# Designing a minibinder against a DUF317 domain-containing protein

How do you cover a surface where carboxylates, tryptophan rings and exposed loop backbone lie side by side? That is the problem at this site on a DUF317 domain-containing protein: burying the nonpolar parts also strips water from polar neighbours, which then need new partners.

Target sequence: MRPAFPSPPEPRFVPAGEHPLWDEALATVNRDLAATLPGQRPLCLIAYPADAHEDEQVYLALADGNAHGNSLEPTGSADWALWTIAEAAQDTITGCLWQAWPVCTLHGLGMHVGEESGRPVWSCAGGGRSGDPAHVRAAVGELDTVHRPHRPNRKRREDGRGR

Starting 80-residue binder: MRELRIEYKGYDFILVYDPEEFYFDLFAKPSDSPSPEFELVGEYNFPGIDDYGFESVEDMMRYIFKRYLRSNRRVRRLLA

Co-folded model of the target and the binder:
Amino acid sequence: MRPAFPSPPEPRFVPAGEHPLWDEALATVNRDLAATLPGQRPLCLIAYPADAHEDEQVYLALADGNAHGNSLEPTGSADWALWTIAEAAQDTITGCLWQAWPVCTLHGLGMHVGEESGRPVWSCAGGGRSGDPAHVRAAVGELDTVHRPHRPNRKRREDGRGR
Amino acid sequence: MRELRIEYKGYDFILVYDPEEFYFDLFAKPSDSPSPEFELVGEYNFPGIDDYGFESVEDMMRYIFKRYLRSNRRVRRLLA
């Protein structure tokens, strides 16, 4: 007979429907993932159950359940949900797959979530010290360029996790 | 170590960045508090942040602070 209140050792995958704003944001961000890294499976949600000290903790994860980053906090706005999911996707891809995502195809550097007219966009800082101006590449969900394969032979620091 | 000090919504924040470990620790106290003591309210690790385009370390740190505001449970509860 199982205990009335089990303490499972593993998180669960979160089915669609539990978090409508995150589901919509995740679908949007997964569209960018599919367009840019077509071999990568869609990102998903996993959850650690609530206990006496903390509410349920939901994370963005790779399809196999690997995660990196902070737990997601509920937001009251679809745009905030989209910013949150987009940034969590960067954490997850960078931390788990060791590559910046998404990248600006002009400058070869990772982009970050910015704002244009109140909505989330992928923004490139430009050429950095080259003097190229910052620019918006696309709204989140509207990337259309396949990224080149990651080049694993660039020299990494000895501790690749803490770069 | 780098520090960024930000006043936001009635709190003083200090963000501390460790560039060797890519950790970002956020400290806070109420701006009106007579106490000089800050409390650690968030810890964040972003390996690979160097592969993202930022114009300066300060711009990068301001971006990370905004991520705290959007996604960190403790910071959101503090400012609620």

All structures and binding outcomes here come from computation, and none is measured. Each mutant is compared with the baseline, meaning the best design so far.

## 1. Y44W/E55R/R70M

Y44W/E55R/R70M greatly reduces predicted binding. In the baseline, binder Tyr44, on strand 4, hydrogen-bonds to target Asp91. Binder Arg70, on helix 1, pairs with target Glu87 and lies against Trp80 and Trp83, while binder Glu55 has no lasting contact. The changes remove a hydroxyl and a charge that serve target acids, a plausible cost, but the mutant gives no reliable complex to inspect.

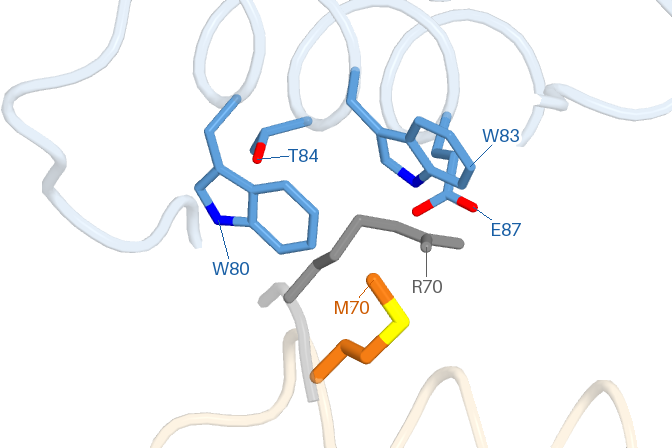
R70M beside target Trp80, Trp83 and Glu87, with the old side chain gray, the new one orange and target residues blue. Dashes in these pictures mark polar contacts in a single prediction; the text goes by what most predictions agree on, which may be fewer bonds.

## 2. Y44F/R70E

Y44F/R70E is predicted to be damaging. Binder Phe44 lacks the hydroxyl that bonds to target Asp91, and binder Glu70 would bring negative charge toward target Glu87. Either could matter, though the mutant's placement is too uncertain to tell.

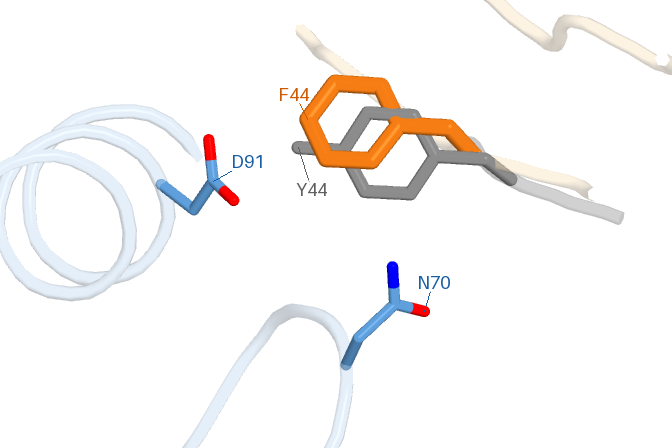
Y44F with target Asn70 and Asp91.

## 3. E55D/R70I/R73L

With E55D/R70I/R73L, predicted binding is sharply reduced. Aliphatic side chains cannot replace the salt bridges from binder Arg70 to target Glu87, or from binder Arg73, on helix 2, to target Glu73. No dependable pose emerges, and lost charge pairing seems a likelier cause than shortening the binder's loop residue Glu55.

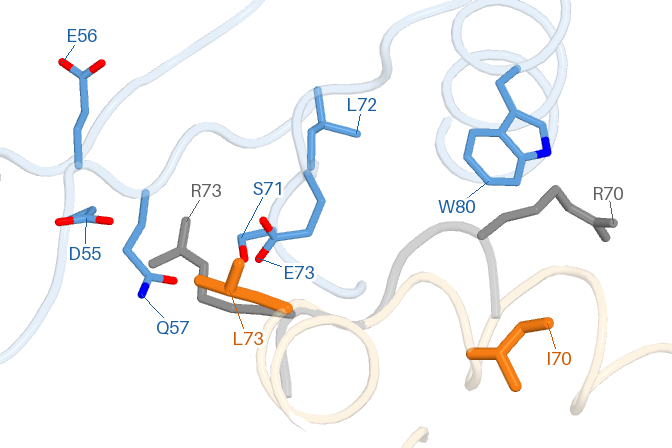
R73L and R70I overlaid on the baseline pose, with target Gln57, Glu73 and Trp80.

## 4. E20D/Y63W/R73K

E20D/Y63W/R73K leaves predicted binding essentially unchanged, and the baseline stays. Binder Trp63, on helix 1, rests against target His112 as the tyrosine does. Binder Lys73 still touches target Glu73 but trades the salt bridge for a hydrogen bond to target Gln57, perhaps an even exchange. Binder position 20 makes no stable contact either way.

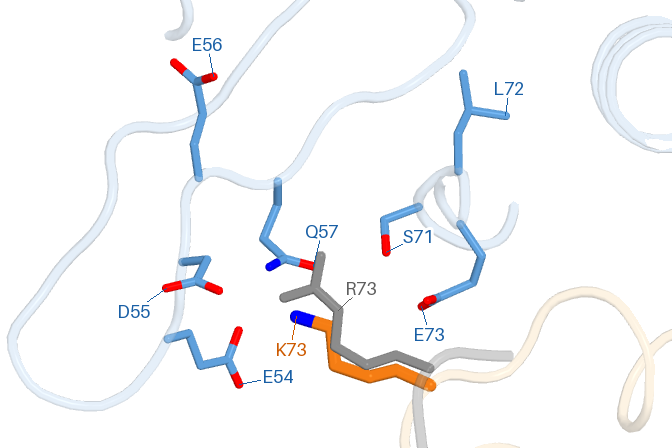
R73K among target residues including Gln57 and Glu73.

## 5. E21N/F46K

E21N/F46K is predicted to be tolerated, with no real gain, and is not kept. The binder's loop residue Phe46 packs against target Thr94, whereas Lys46 hydrogen-bonds to target Gln90 and pairs with Asp91. These polar contacts may offset the lost packing, including that of binder Tyr44 against target Asn70. Binder position 21 remains unengaged.

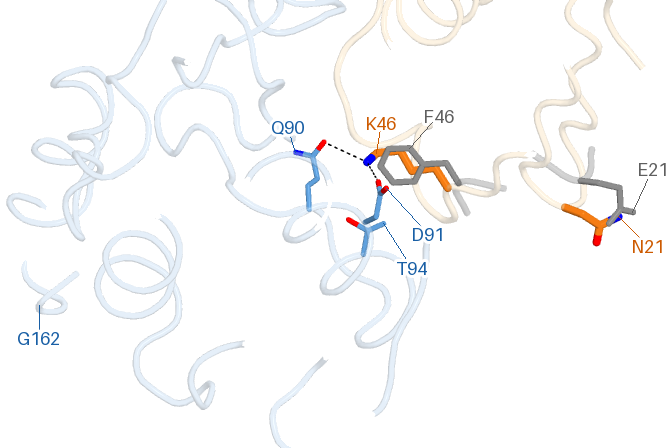
F46K and E21N with target Gln90, Asp91 and Thr94.

## 6. Y44N/R67A

Predicted binding is greatly reduced by Y44N/R67A. Binder Arg67, on helix 1, bridges target Glu87 and Asp91, which alanine cannot do, and binder Asn44 is probably too short to stand in for tyrosine. Target Asp91 may thus be left unpartnered, although the mutant cannot be placed with confidence.

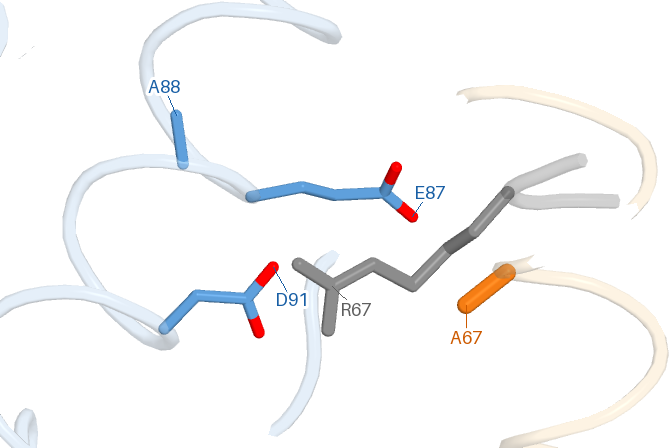
R67A with target Glu87, Ala88 and Asp91.

## 7. P47A/F54M

P47A/F54M reduces predicted binding. The binder's loop residue Pro47 sits against target His68, whereas Ala47 only grazes target Thr94. Binder Met54 preserves packing with target His112, but neighbouring binder Gly53 loses its backbone hydrogen bond to that histidine. Replacing rigid rings may loosen the loop, and either change could be responsible.

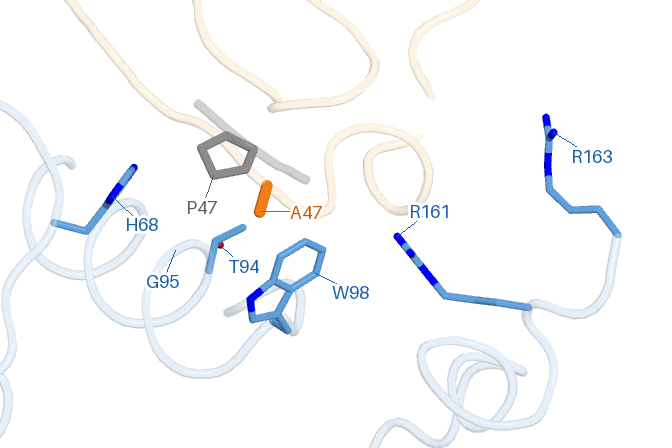
P47A with target His68, Thr94, Gly95 and Trp98.

## 8. G53S/R70Y/R76W

G53S/R70Y/R76W is predicted to be very damaging. In the baseline, binder Gly53 bonds through its backbone to target Gly110 and His112, and binder Arg76 just brushes target Glu73. Tyrosine at binder position 70 cannot keep the salt bridge to target Glu87, but without a trustworthy pose that is only a candidate explanation.

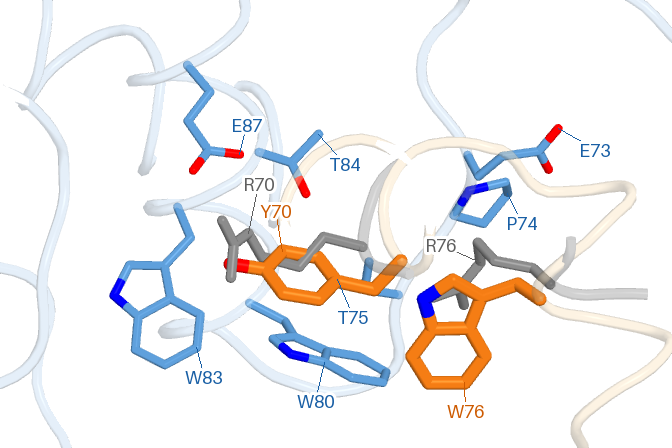
R70Y and R76W overlaid on the baseline pose, with target Glu73, Trp80, Trp83 and Glu87.

## 9. N45H/D51H/G53S

N45H/D51H/G53S improves predicted binding and becomes the baseline. Binder His45 keeps the contacts with target His68, and binder His51 keeps the backbone pairing with target Gly110. Binder Ser53 retains glycine's backbone bonds while adding packing against target Leu109 and Ala125 and a hydrogen bond to the backbone of Gly126.

A small hydroxyl-bearing side chain seems well suited to this exposed backbone, though its contribution is not isolated. G53S also appears in mutant 8, which suggests that the loss there comes from the accompanying changes.

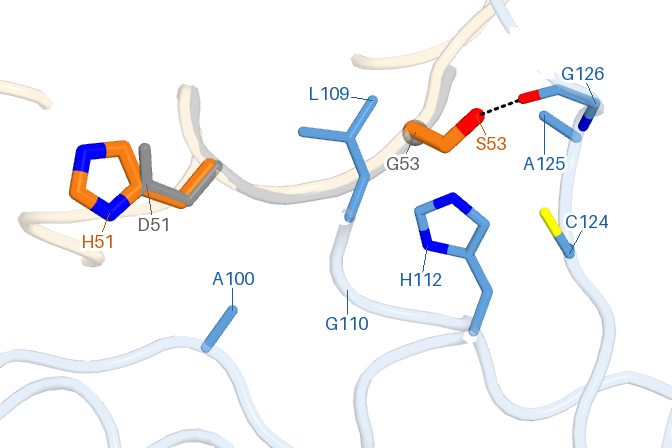
G53S and D51H with target Leu109, Gly110, His112, Ala125 and Gly126.

## 10. G48L/S71R

G48L/S71R is predicted to be advantageous, and both changes carry forward. The old residues hardly reach the target. Now the binder's loop residue Leu48 covers target Thr94, Trp98 and Gln99, while binder Arg71, on helix 1, lies along target Glu87 and forms a salt bridge with Asp91. Nonpolar burial and charge pairing may both contribute.

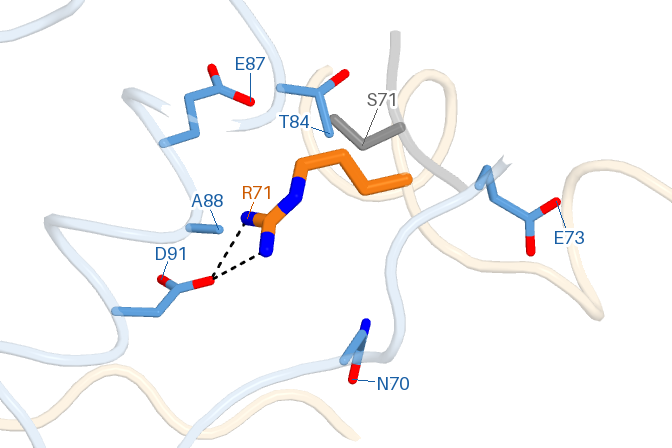
S71R with target residues including Thr84, Glu87 and Asp91.

## 11. Y52R/Y63W/R77K

For Y52R/Y63W/R77K, predicted binding is strongly reduced. The binder's loop residue Tyr52 hydrogen-bonds to target Thr94 and the Trp101 backbone, and nestles against Ala100, Gly110 and His112. Arg52 only packs against target Leu109, and binder His51 loses its backbone pairing with target Gly110. Since Y63W is tolerated in mutant 4 and binder position 77 has no persistent contact, losing Tyr52 is the likeliest cause.

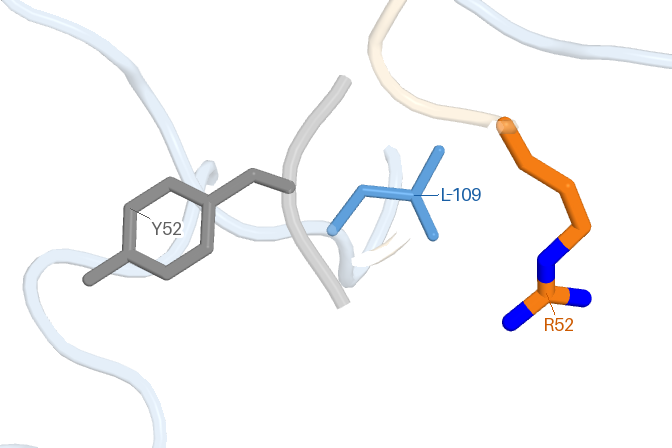
Y52R with target Leu109, the baseline binder overlaid on the mutant's pose.

## 12. F46Y/R67E

F46Y/R67E is predicted to be severely damaging. Binder Glu67 puts a carboxylate close to target Glu87 and Asp91, where arginine forms salt bridges, so repulsion is the natural reading. The binder's loop may contribute too: Tyr46 and Pro47 both lose packing against target Thr94.

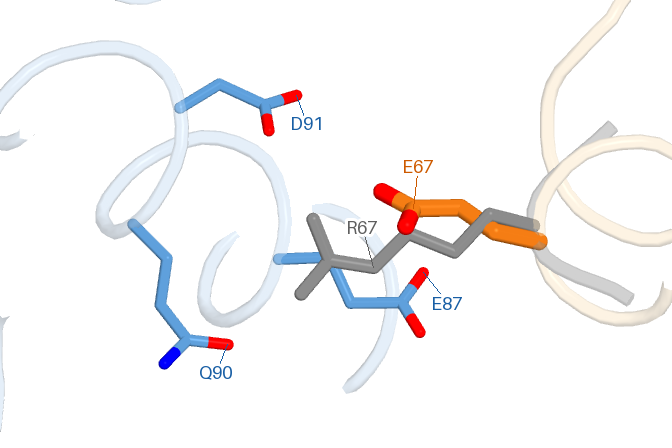
R67E with target Glu87, Gln90 and Asp91.

## 13. H45N/S53I

Predicted binding is reduced with H45N/S53I. Binder Asn45, the original residue, still engages target His68. Binder Ile53 keeps its main-chain bonds and reaches target His107, but has no hydroxyl for the backbone of target Ala125 and Gly126. Binder Tyr52 also loses contact with target His112. Extra nonpolar bulk appears a poor trade for serine's hydrogen bonding, although the reversion could play a part.

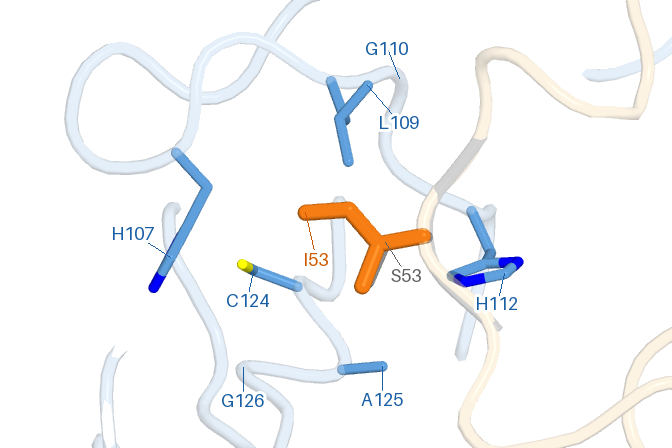
S53I with target His107, Leu109, Ala125 and Gly126.

## 14. P47Q/N72E/R73Q

P47Q/N72E/R73Q reduces predicted binding by a wide margin. Binder Pro47 touches target His68, Thr94, Gly95 and Trp98, of which Gln47 keeps only Trp98. Binder Gln73 gives up the salt bridge to target Glu73, and binder Glu72 finds no steady partner. The binder also shifts, its Tyr44 losing the bond to target Asp91 and its His45 leaving target His68, so the cost probably spreads beyond the changed positions.

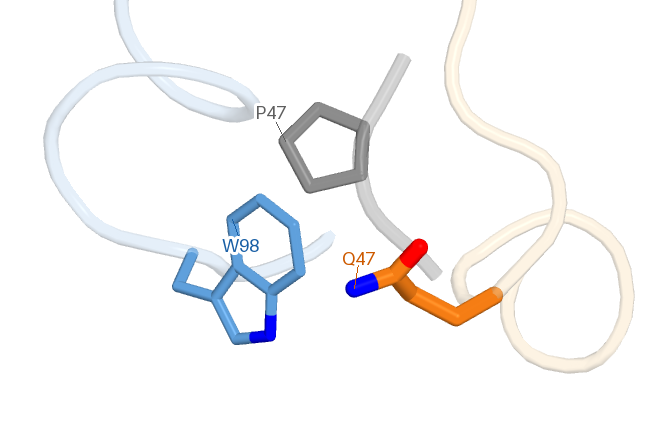
P47Q with target Trp98, the baseline binder overlaid on the mutant's pose.

## 15. Y63R/Y68F/N72I

With Y63R/Y68F/N72I, predicted binding is improved, giving a new baseline. The binder's loop residue Ile72 packs against target Asn70, which the old asparagine only skims. Binder Arg63 keeps the contact with target His112, and binder position 68 stays unengaged. Elsewhere, binder Arg76 gains a salt bridge to target Glu73, and binder Arg71 reaches target Thr84. Closer packing and more positive charge near an acidic surface are both plausible reasons.

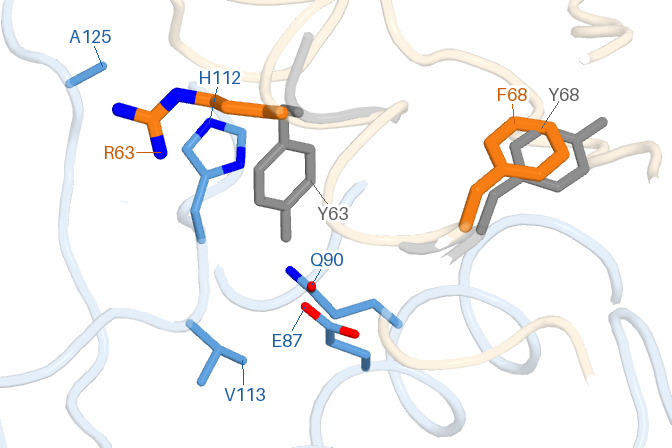
Y63R and Y68F with target Glu87, Gln90 and His112.

## 16. F54L/R67N/R70W

F54L/R67N/R70W is predicted to be highly damaging. It removes the charges with which binder Arg67 and Arg70 hold the target's acidic helix, along with the binder Phe54 ring beside target His112. No convincing complex results, so blaming the lost salt bridges remains an inference.

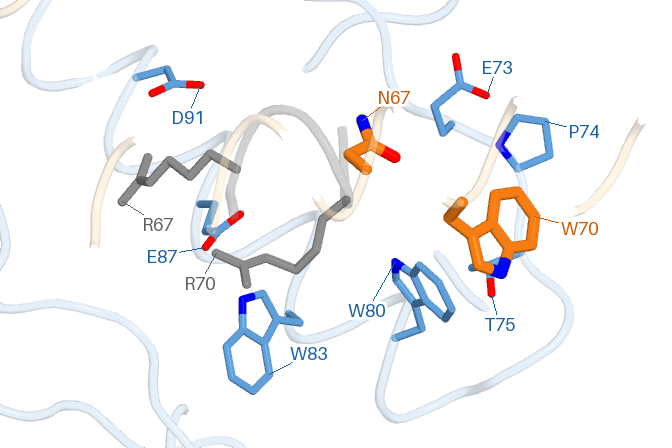
R70W and R67N overlaid on the baseline pose, with target Trp83, Glu87 and Asp91.

## What this target wants from a binder

Mutant 15 is the best design, with predicted binding greatly improved over the start. It carries N45H/G48L/D51H/G53S/Y63R/Y68F/S71R/N72I.

Final sequence: MRELRIEYKGYDFILVYDPEEFYFDLFAKPSDSPSPEFELVGEYHFPLIDHYSFESVEDMMRRIFKRFLRRIRRVRRLLA

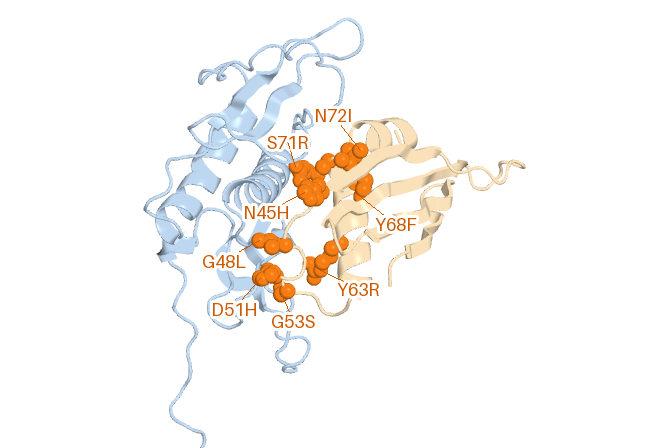
The final complex, with the target pale blue, the binder pale orange and side chains that differ from the start as orange spheres.

The predictions favor positive charge facing the target's acids. Binder Arg67, Arg70 and Arg71 serve the target's Glu87 and Asp91 patch, supported by the hydroxyl of binder Tyr44, while binder Arg73 and Arg76 pair with target Glu73.

In the binder's loop, they favor Pro47 and Leu48 over target Thr94 and Trp98, a tyrosine at 52 that both packs and hydrogen-bonds, and a small polar serine at 53, with backbone pairing to target Gly110 intact. Binder position 63 is more permissive, accepting tyrosine, tryptophan or arginine against target His112, and lysine is tolerated at binder positions 46 and 73 in the starting background.

The predictions disfavor neutral or acidic replacements for binder Arg67 and Arg70, the loss of Tyr44, Pro47 or Tyr52, and isoleucine at 53. Every mutant combines changes, so these preferences rest on contacts and recurring patterns, with no position tested alone.